# Minibinder variants against a VRR-NUC domain-containing protein

The target is a VRR-NUC domain-containing protein from Enterobacterales.

Target sequence: MRKVSHQAELEEQAALIEWAGKTVINGIKIGDYLLHIPNEGKRGPKAASDAKRLGVRAGVPDLFLALPRGGYSGLWIEMKTIDGKVTPAQLEWQSLMRGAGYRAEVCYGFNATILQIELYLGV

Starting binder, the first template: MKKLIEEGEKVYLEVARKNSKEPKNAQELYDLTSDLVQAMLAFMVDKAEPEDLERVRRNARKALKFIIDNGSMTLEELKKILEEE

This is the structural model for those sequences.
């Protein structure tokens, strides 16, 4: 049953991206401001070394909504399936971002993510 | 709606049972609360009858705002919000 967890996570994120590209909230097309952070999966030793030299960090969430709202400078989103685990690096990132004036949330699945985006935008 | 909330509560309690470690600080408390609440909310949004869906979504957003504003939420507080008309 768990053998499809990674594929399920990809499908949830793909559905969110499709939703964002089709959805207008308060005059804002969500897809224009929802940024995907390219968290490359596996790298060989050379590619991993290059990524580290360029500042790629563990724990950076998959998505960022680049809209200031409600006194926050943006919303960081880590999408997980219900079986997904939040790593210590992800928790550290969330703590840093919350202290810097962002909202940062772990969202378990498509519906939970949409609820958080809607809340952030004042729906 | 009452049956949906009862089934959602079972999901909440199962996740709580599997995550019995006490939070050590406010961030861990927020994160644990968020995990438990989202498990229940995701279940309820998924299983809601069409006539209840708007109510469930509205109350779900209110619950999420509550934990953002307060840092945590009890199951009783969550259920009270979810029962709102």
């Amino acid at each position: 049953m768990r053998k499809v967890s990674h594929q399920a996570e990809l499908e949830e994120q793909a559905a969110l991206i499709e939703w964002a590209g089709k959805t207008v909230i308060n005059g804002i097309k969500i897809g224009d401001y929802l940024l995907h952070i390219p968290n490359e999966g596996k790298r060989g030793p050379k590619a991993a070394s290059d990524a580290k030299r360029l500042g790629v960090r563990a724990g950076v969430p998959d998505l960022f909504l680049a809209l200031p709202r409600g006194g926050y400078s943006g919303l960081w989103i880590e999408m997980k399936t219900i079986d997904g685990k939040v790593t210590p690096a992800q928790l550290e990132w969330q703590s840093l971002m919350r202290g810097a004036g962002y909202r940062a949330e772990v969202c378990y699945g498509f519906n939970a993510t949409i609820l958080q985006i809607e809340l952030y935008l004042g729906v | 709606m009452k049956k949906l909330i009862e089934e959602g509560e079972k999901v909440y309690l199962e996740v709580a049972r599997k995550n019995s470690k006490e939070p050590k600080n406010a961030q861990e408390l927020y994160d644990l609360t968020s995990d438990l609440v989202q498990a229940m909310l995701a279940f309820m949004v998924d299983k809601a009858e069409p006539e209840d869906l708007e109510r469930v979504r509205r109350n779900a957003r209110k619950a999420l705002k509550f934990i953002i504003d307060n840092g945590s939420m009890t199951l009783e507080e969550l259920k009270k919000i979810l029962e709102e008309e």

All structures and effects on binding here are computed predictions, not measurements.

## Y30E

Q: Tighter or looser predicted binding after Y30E?

A: Much looser. Binder Y30 lies against target R98 and E105 and hydrogen-bonds to E105, whereas the variant has no reliable placement. Glutamate removes the ring and may repel E105.

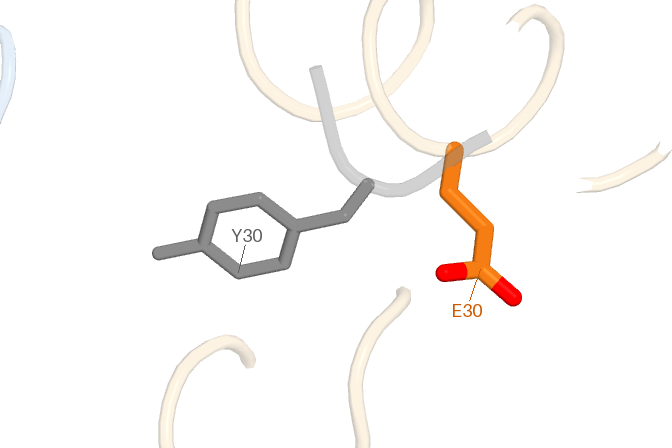
Y30E, with the old binder overlaid on the new pose; close-ups show old side chains gray, new ones orange and any nearby target residues blue. These views use one predicted model apiece and draw its polar contacts as dashes; only those that persist from model to model count as bonds in the text.

## Q27M + Y30F

Q: Tell me if Q27M + Y30F compromises predicted binding.

A: Yes, severely. In the template, Q27 touches target S95 and Y30 hydrogen-bonds to target E105. The variant's position is uncertain. Losing the tyrosine hydroxyl may matter, but neither mutation is tested alone.

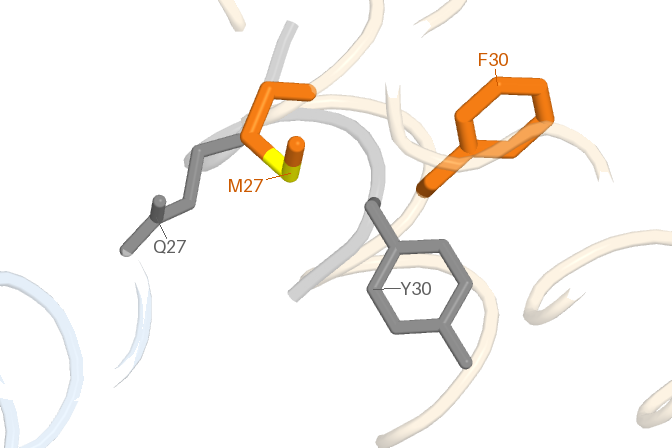
Q27M + Y30F, with the old binder overlaid on the new pose.

## D31L + L64F

Q: Consider D31L + L64F. Does it raise, lower or preserve modelled binding?

A: It raises it greatly. In the binder's second helix, position 31 trades a salt bridge with target R98 for nonpolar contact with V106. In the third helix, F64 meets target L115 and Q116, as leucine does. Better hydrophobic burial is plausible, though either mutation could be responsible. This variant becomes the template.

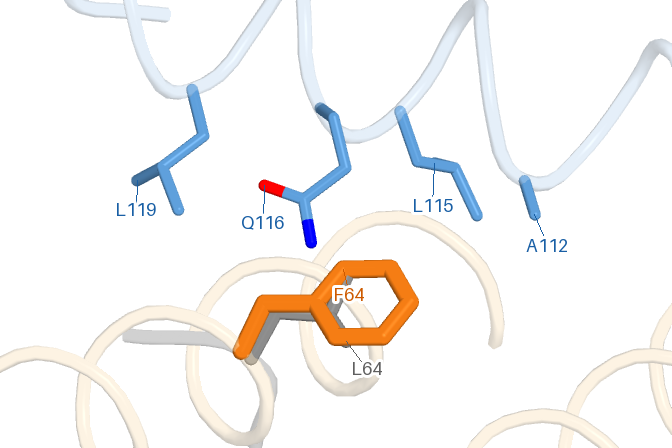
L64F with target A112, L115, Q116 and L119.

## Q27Y

Q: Is the Q27Y variant predicted to be a stronger binder?

A: No, far weaker. Template Q27 touches target L91 and S95 and hydrogen-bonds to the L91 backbone. With tyrosine, no convincing complex emerges, perhaps because a bulky ring cannot reproduce the amide's fit.

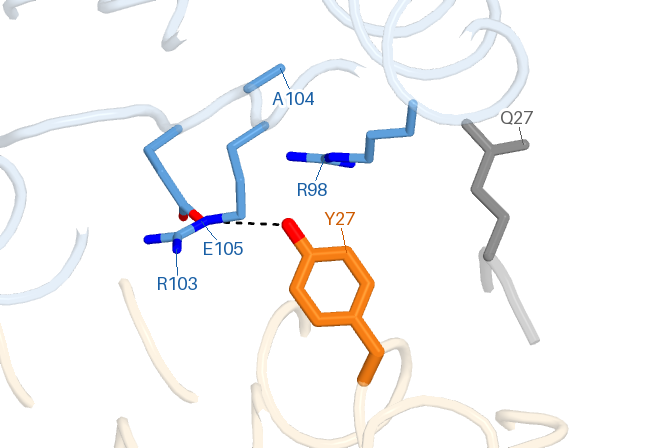
Q27Y, old binder overlaid on the new pose, with target R98, R103, A104 and E105.

## Q38Y

Q: State whether Q38Y is favourable or unfavourable for predicted binding.

A: Strongly unfavourable. Binder Q38 hydrogen-bonds to the backbone of target strand residues V106 and Y108. Tyrosine probably cannot match that geometry, and the variant cannot be placed with confidence.

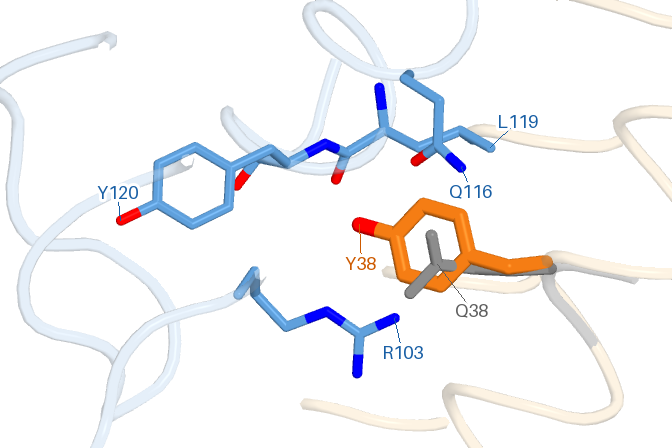
Q38Y, old binder overlaid on the new pose, with target R103, Q116, L119 and Y120.

## Q27I + F64L

Q: Is Q27I + F64L expected to make the binder stickier?

A: No, likely far less sticky. Isoleucine cannot make Q27's hydrogen bond to target L91, and F64L removes the ring beside target L115 and Q116. The binding mode is unresolved, and either loss could contribute.

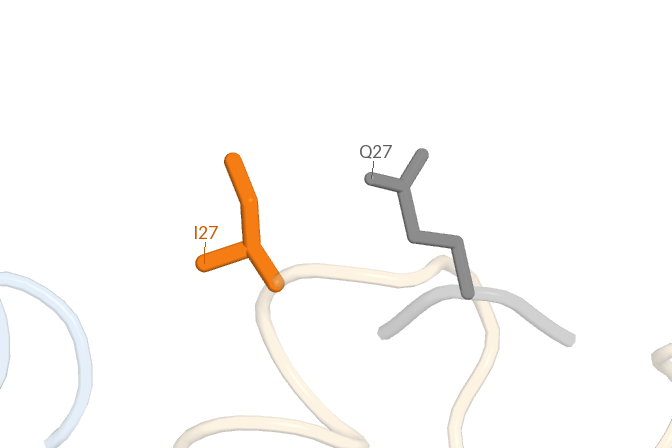
Q27I, with the old binder overlaid on the new pose.

## K65L

Q: Tighter or looser modelled binding after K65L?

A: Much looser. Both side chains touch target L119, and binder F64 now does too. However, binder R61 loses packing against target L115 and E118, and binder I68 leaves target R103. The cost may arise from these indirect changes.

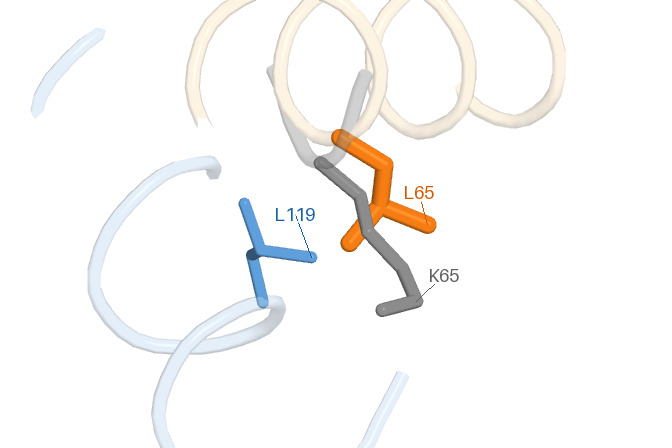
K65L with target L119.

## Q38N

Q: Tell me if Q38N compromises computed binding.

A: Yes, badly. Asparagine keeps the hydrogen bond to the target's V106 backbone but loses the one to Y108. Binder D35 also loses its bond to Y108. The shorter amide apparently lacks the reach this strand requires.

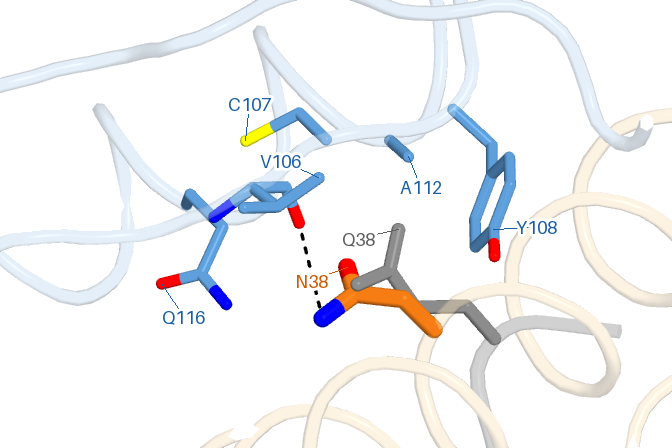
Q38N with target V106, C107, Y108, A112 and Q116.

## A60W + I68L

Q: Consider A60W + I68L. Does it raise, lower or preserve predicted binding?

A: It lowers it. Binder A60 only grazes target L115, while W60 reaches N111, A112 and L115. Binder position 68 still meets target R103, but binder R61 loses packing against target E118. Added bulk may disturb neighbours, though the mutations' effects cannot be separated.

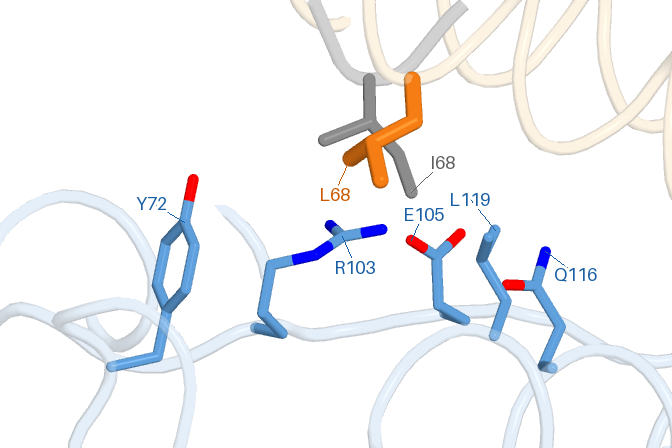
I68L with target Y72, R103, E105, Q116 and L119.

## R57K

Q: Is the R57K variant expected to bind more strongly?

A: No, more weakly. Lysine keeps the contact with target L115 but loses the salt bridge to E118. Positive charge alone seems insufficient without arginine's reach and broad guanidinium group.

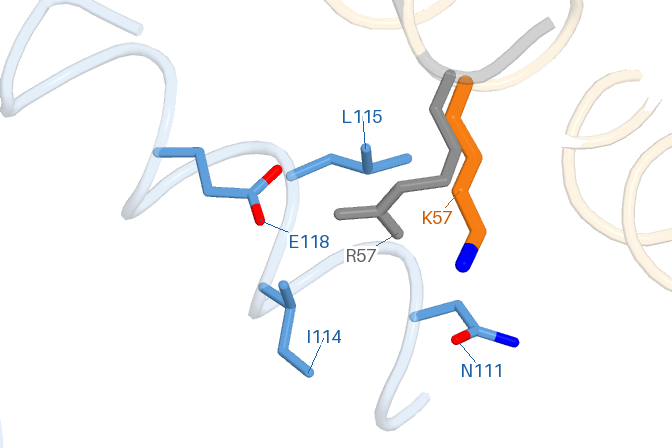
R57K with target N111, I114, L115 and E118.

## R57V

Q: State whether R57V is favourable or unfavourable for modelled binding.

A: Very unfavourable. No dependable arrangement with the target emerges. Short, uncharged valine cannot form arginine's salt bridge to target E118 and may also miss L115, which lysine still reaches.

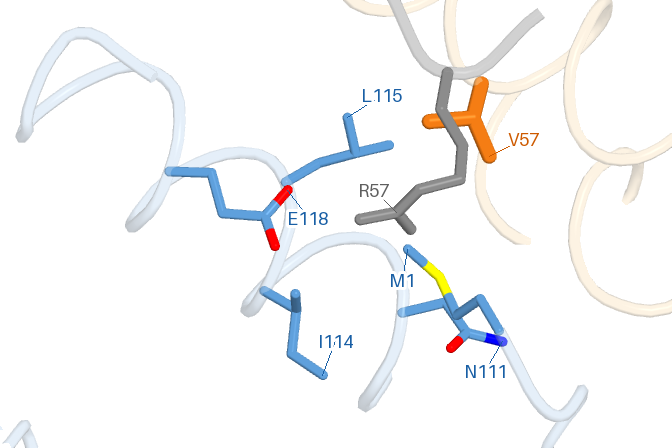
R57V with target M1, N111, I114, L115 and E118.

## Q27F + Q38V

Q: Is Q27F + Q38V predicted to make the binder stickier?

A: No, much less sticky. The template's glutamines hydrogen-bond to the target backbone at L91, V106 and Y108. Neither nonpolar replacement can do so, which may explain why the variant finds no clear position.

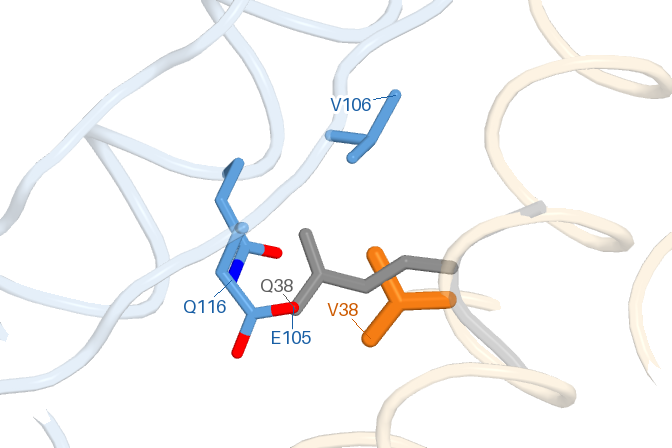
Q38V, old binder overlaid on the new pose, with target E105, V106 and Q116.

## R61H

Q: Tighter or looser computed binding after R61H?

A: Far looser. Histidine still touches target L115 and E118, but loses L119 and replaces the E118 salt bridge with a hydrogen bond. It is probably too short and too seldom charged to replace arginine.

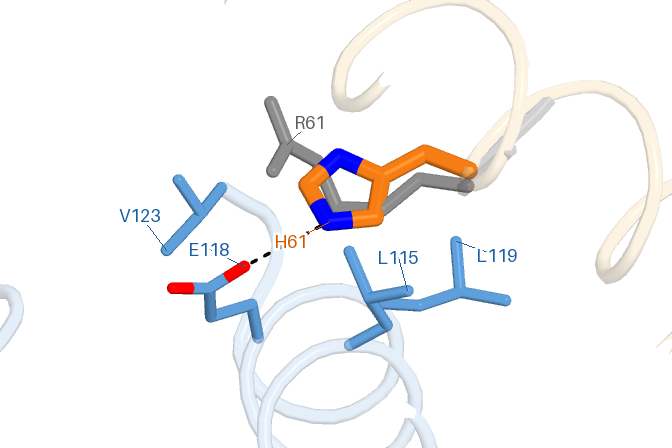
R61H with target L115, E118, L119 and V123.

## L31A

Q: Tell me if L31A compromises predicted binding.

A: No, it stays about the same. Leucine rests against target V106, whereas alanine merely brushes L91. Leucine's packing thus looks dispensable, suggesting that the earlier gain comes from removing D31, adding F64, or both. The template keeps L31.

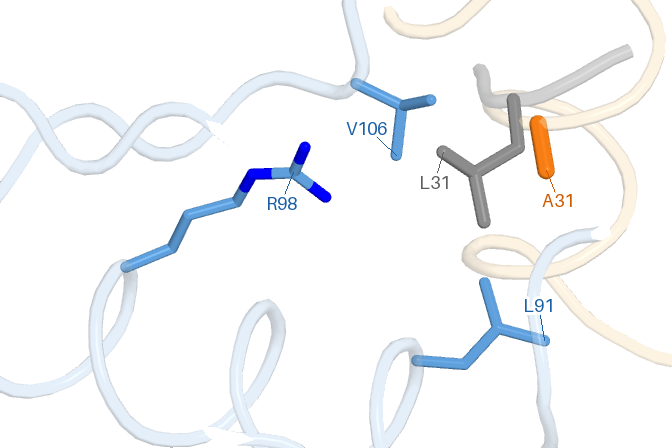
L31A with target L91, R98 and V106.

## R57F + F64N

Q: Consider R57F + F64N. Does it raise, lower or preserve expected binding?

A: It lowers it sharply. The mutations remove the charge paired with target E118 and the ring lying against L115 and Q116. Both losses could matter, but the complex is too uncertain to interpret.

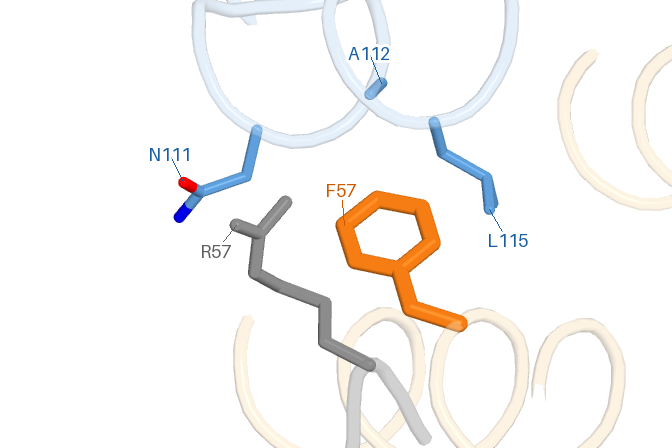
R57F, old binder overlaid on the new pose, with target N111, A112 and L115.

## Y30V + R61M

Q: Is the Y30V + R61M variant modelled as a stronger binder?

A: No, a much weaker one. V30 loses tyrosine's hold on target R98 and E105. M61 keeps arginine's packing but not its salt bridge to target E118. The binder shifts, and new contacts, including a salt bridge from binder K18 to target D83, apparently fail to compensate.

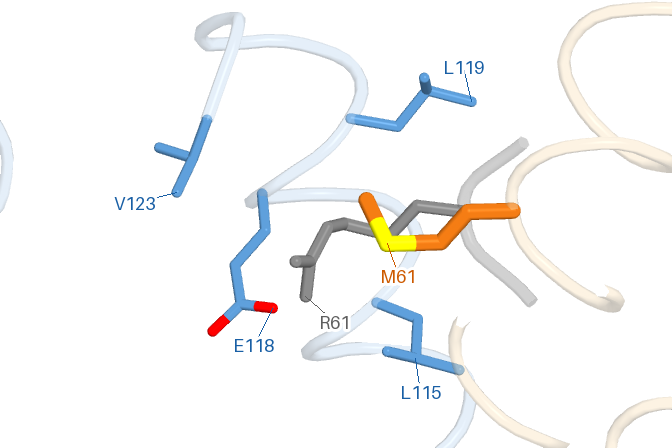
R61M with target L115, E118, L119 and V123.

## D35K

Q: State whether D35K is favourable or unfavourable for predicted binding.

A: Favourable. Aspartate, in the binder's second helix, hydrogen-bonds to target Y108. Lysine gives up that bond but stays against Y108, while touching target I82 and hydrogen-bonding to its backbone. Binder Q38 also gains contact with target C107 and A112. Lysine's length plausibly brings the I82 loop within reach. This variant becomes the template.

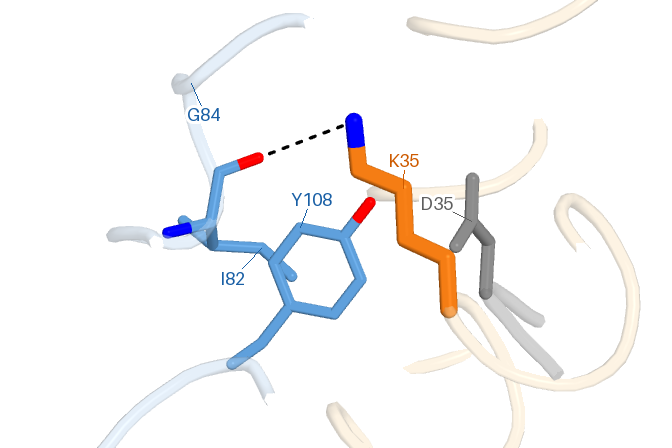
D35K with target I82, G84 and Y108.

## R61F + F64H

Q: Is R61F + F64H expected to make the binder stickier?

A: No, likely far less sticky. F61 touches target L115, E118, L119 and V123, but loses the E118 salt bridge and the hydrogen bond to V123's backbone. H64 trades packing against target L115 and Q116 for a Q116 hydrogen bond and L119 contact. Lost charge and lost hydrophobic surface may both contribute.

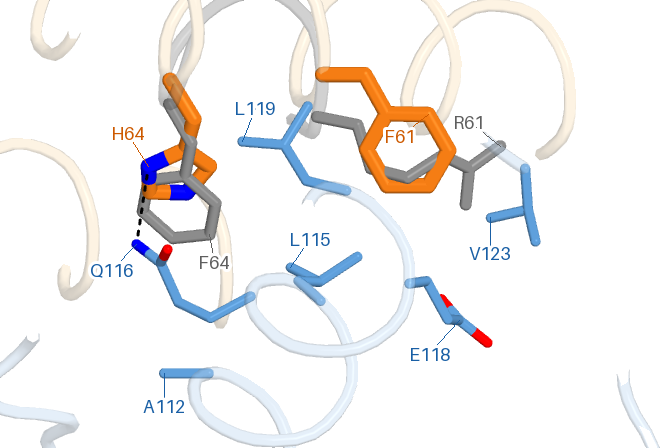
R61F + F64H with target A112, L115, Q116, E118, L119 and V123.

## What this target wants

The best design carries D31L + D35K + L64F and is predicted to bind far better than the start, with a confidently modelled interface.

Final sequence: MKKLIEEGEKVYLEVARKNSKEPKNAQELYLLTSKLVQAMLAFMVDKAEPEDLERVRRNARKAFKFIIDNGSMTLEELKKILEEE

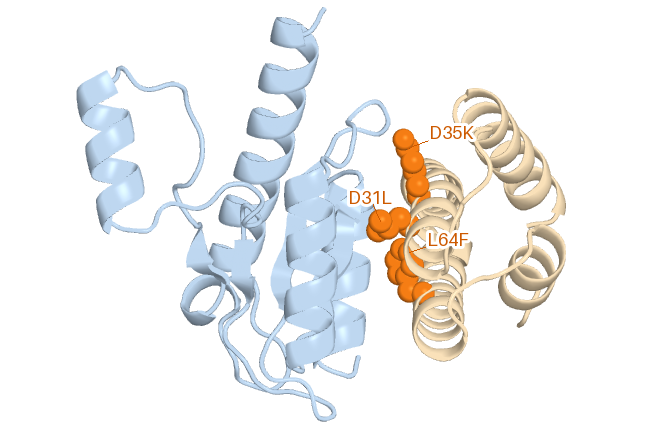
The final complex, target pale blue and binder pale orange, with side chains that differ from the start as orange spheres.

On the binder's second helix, the predictions favour hydrogen bonds to the target backbone: Q27 to L91, K35 to I82, and Q38 to V106 and Y108. They also favour tyrosine at binder position 30, against target R98 and E105. Position 31 accepts leucine or alanine.

On the third helix, they favour arginines at 57 and 61, both paired with target E118, and lysine at 65. Phenylalanine at 64 appears to suit target L115 and Q116, although its contribution is never isolated.

The predictions argue against shortening Q38, replacing either glutamine with a ring, putting an acid at position 30, or giving up the salt bridges to target E118. Extra contact, as with A60W + I68L, does not ensure better predicted binding.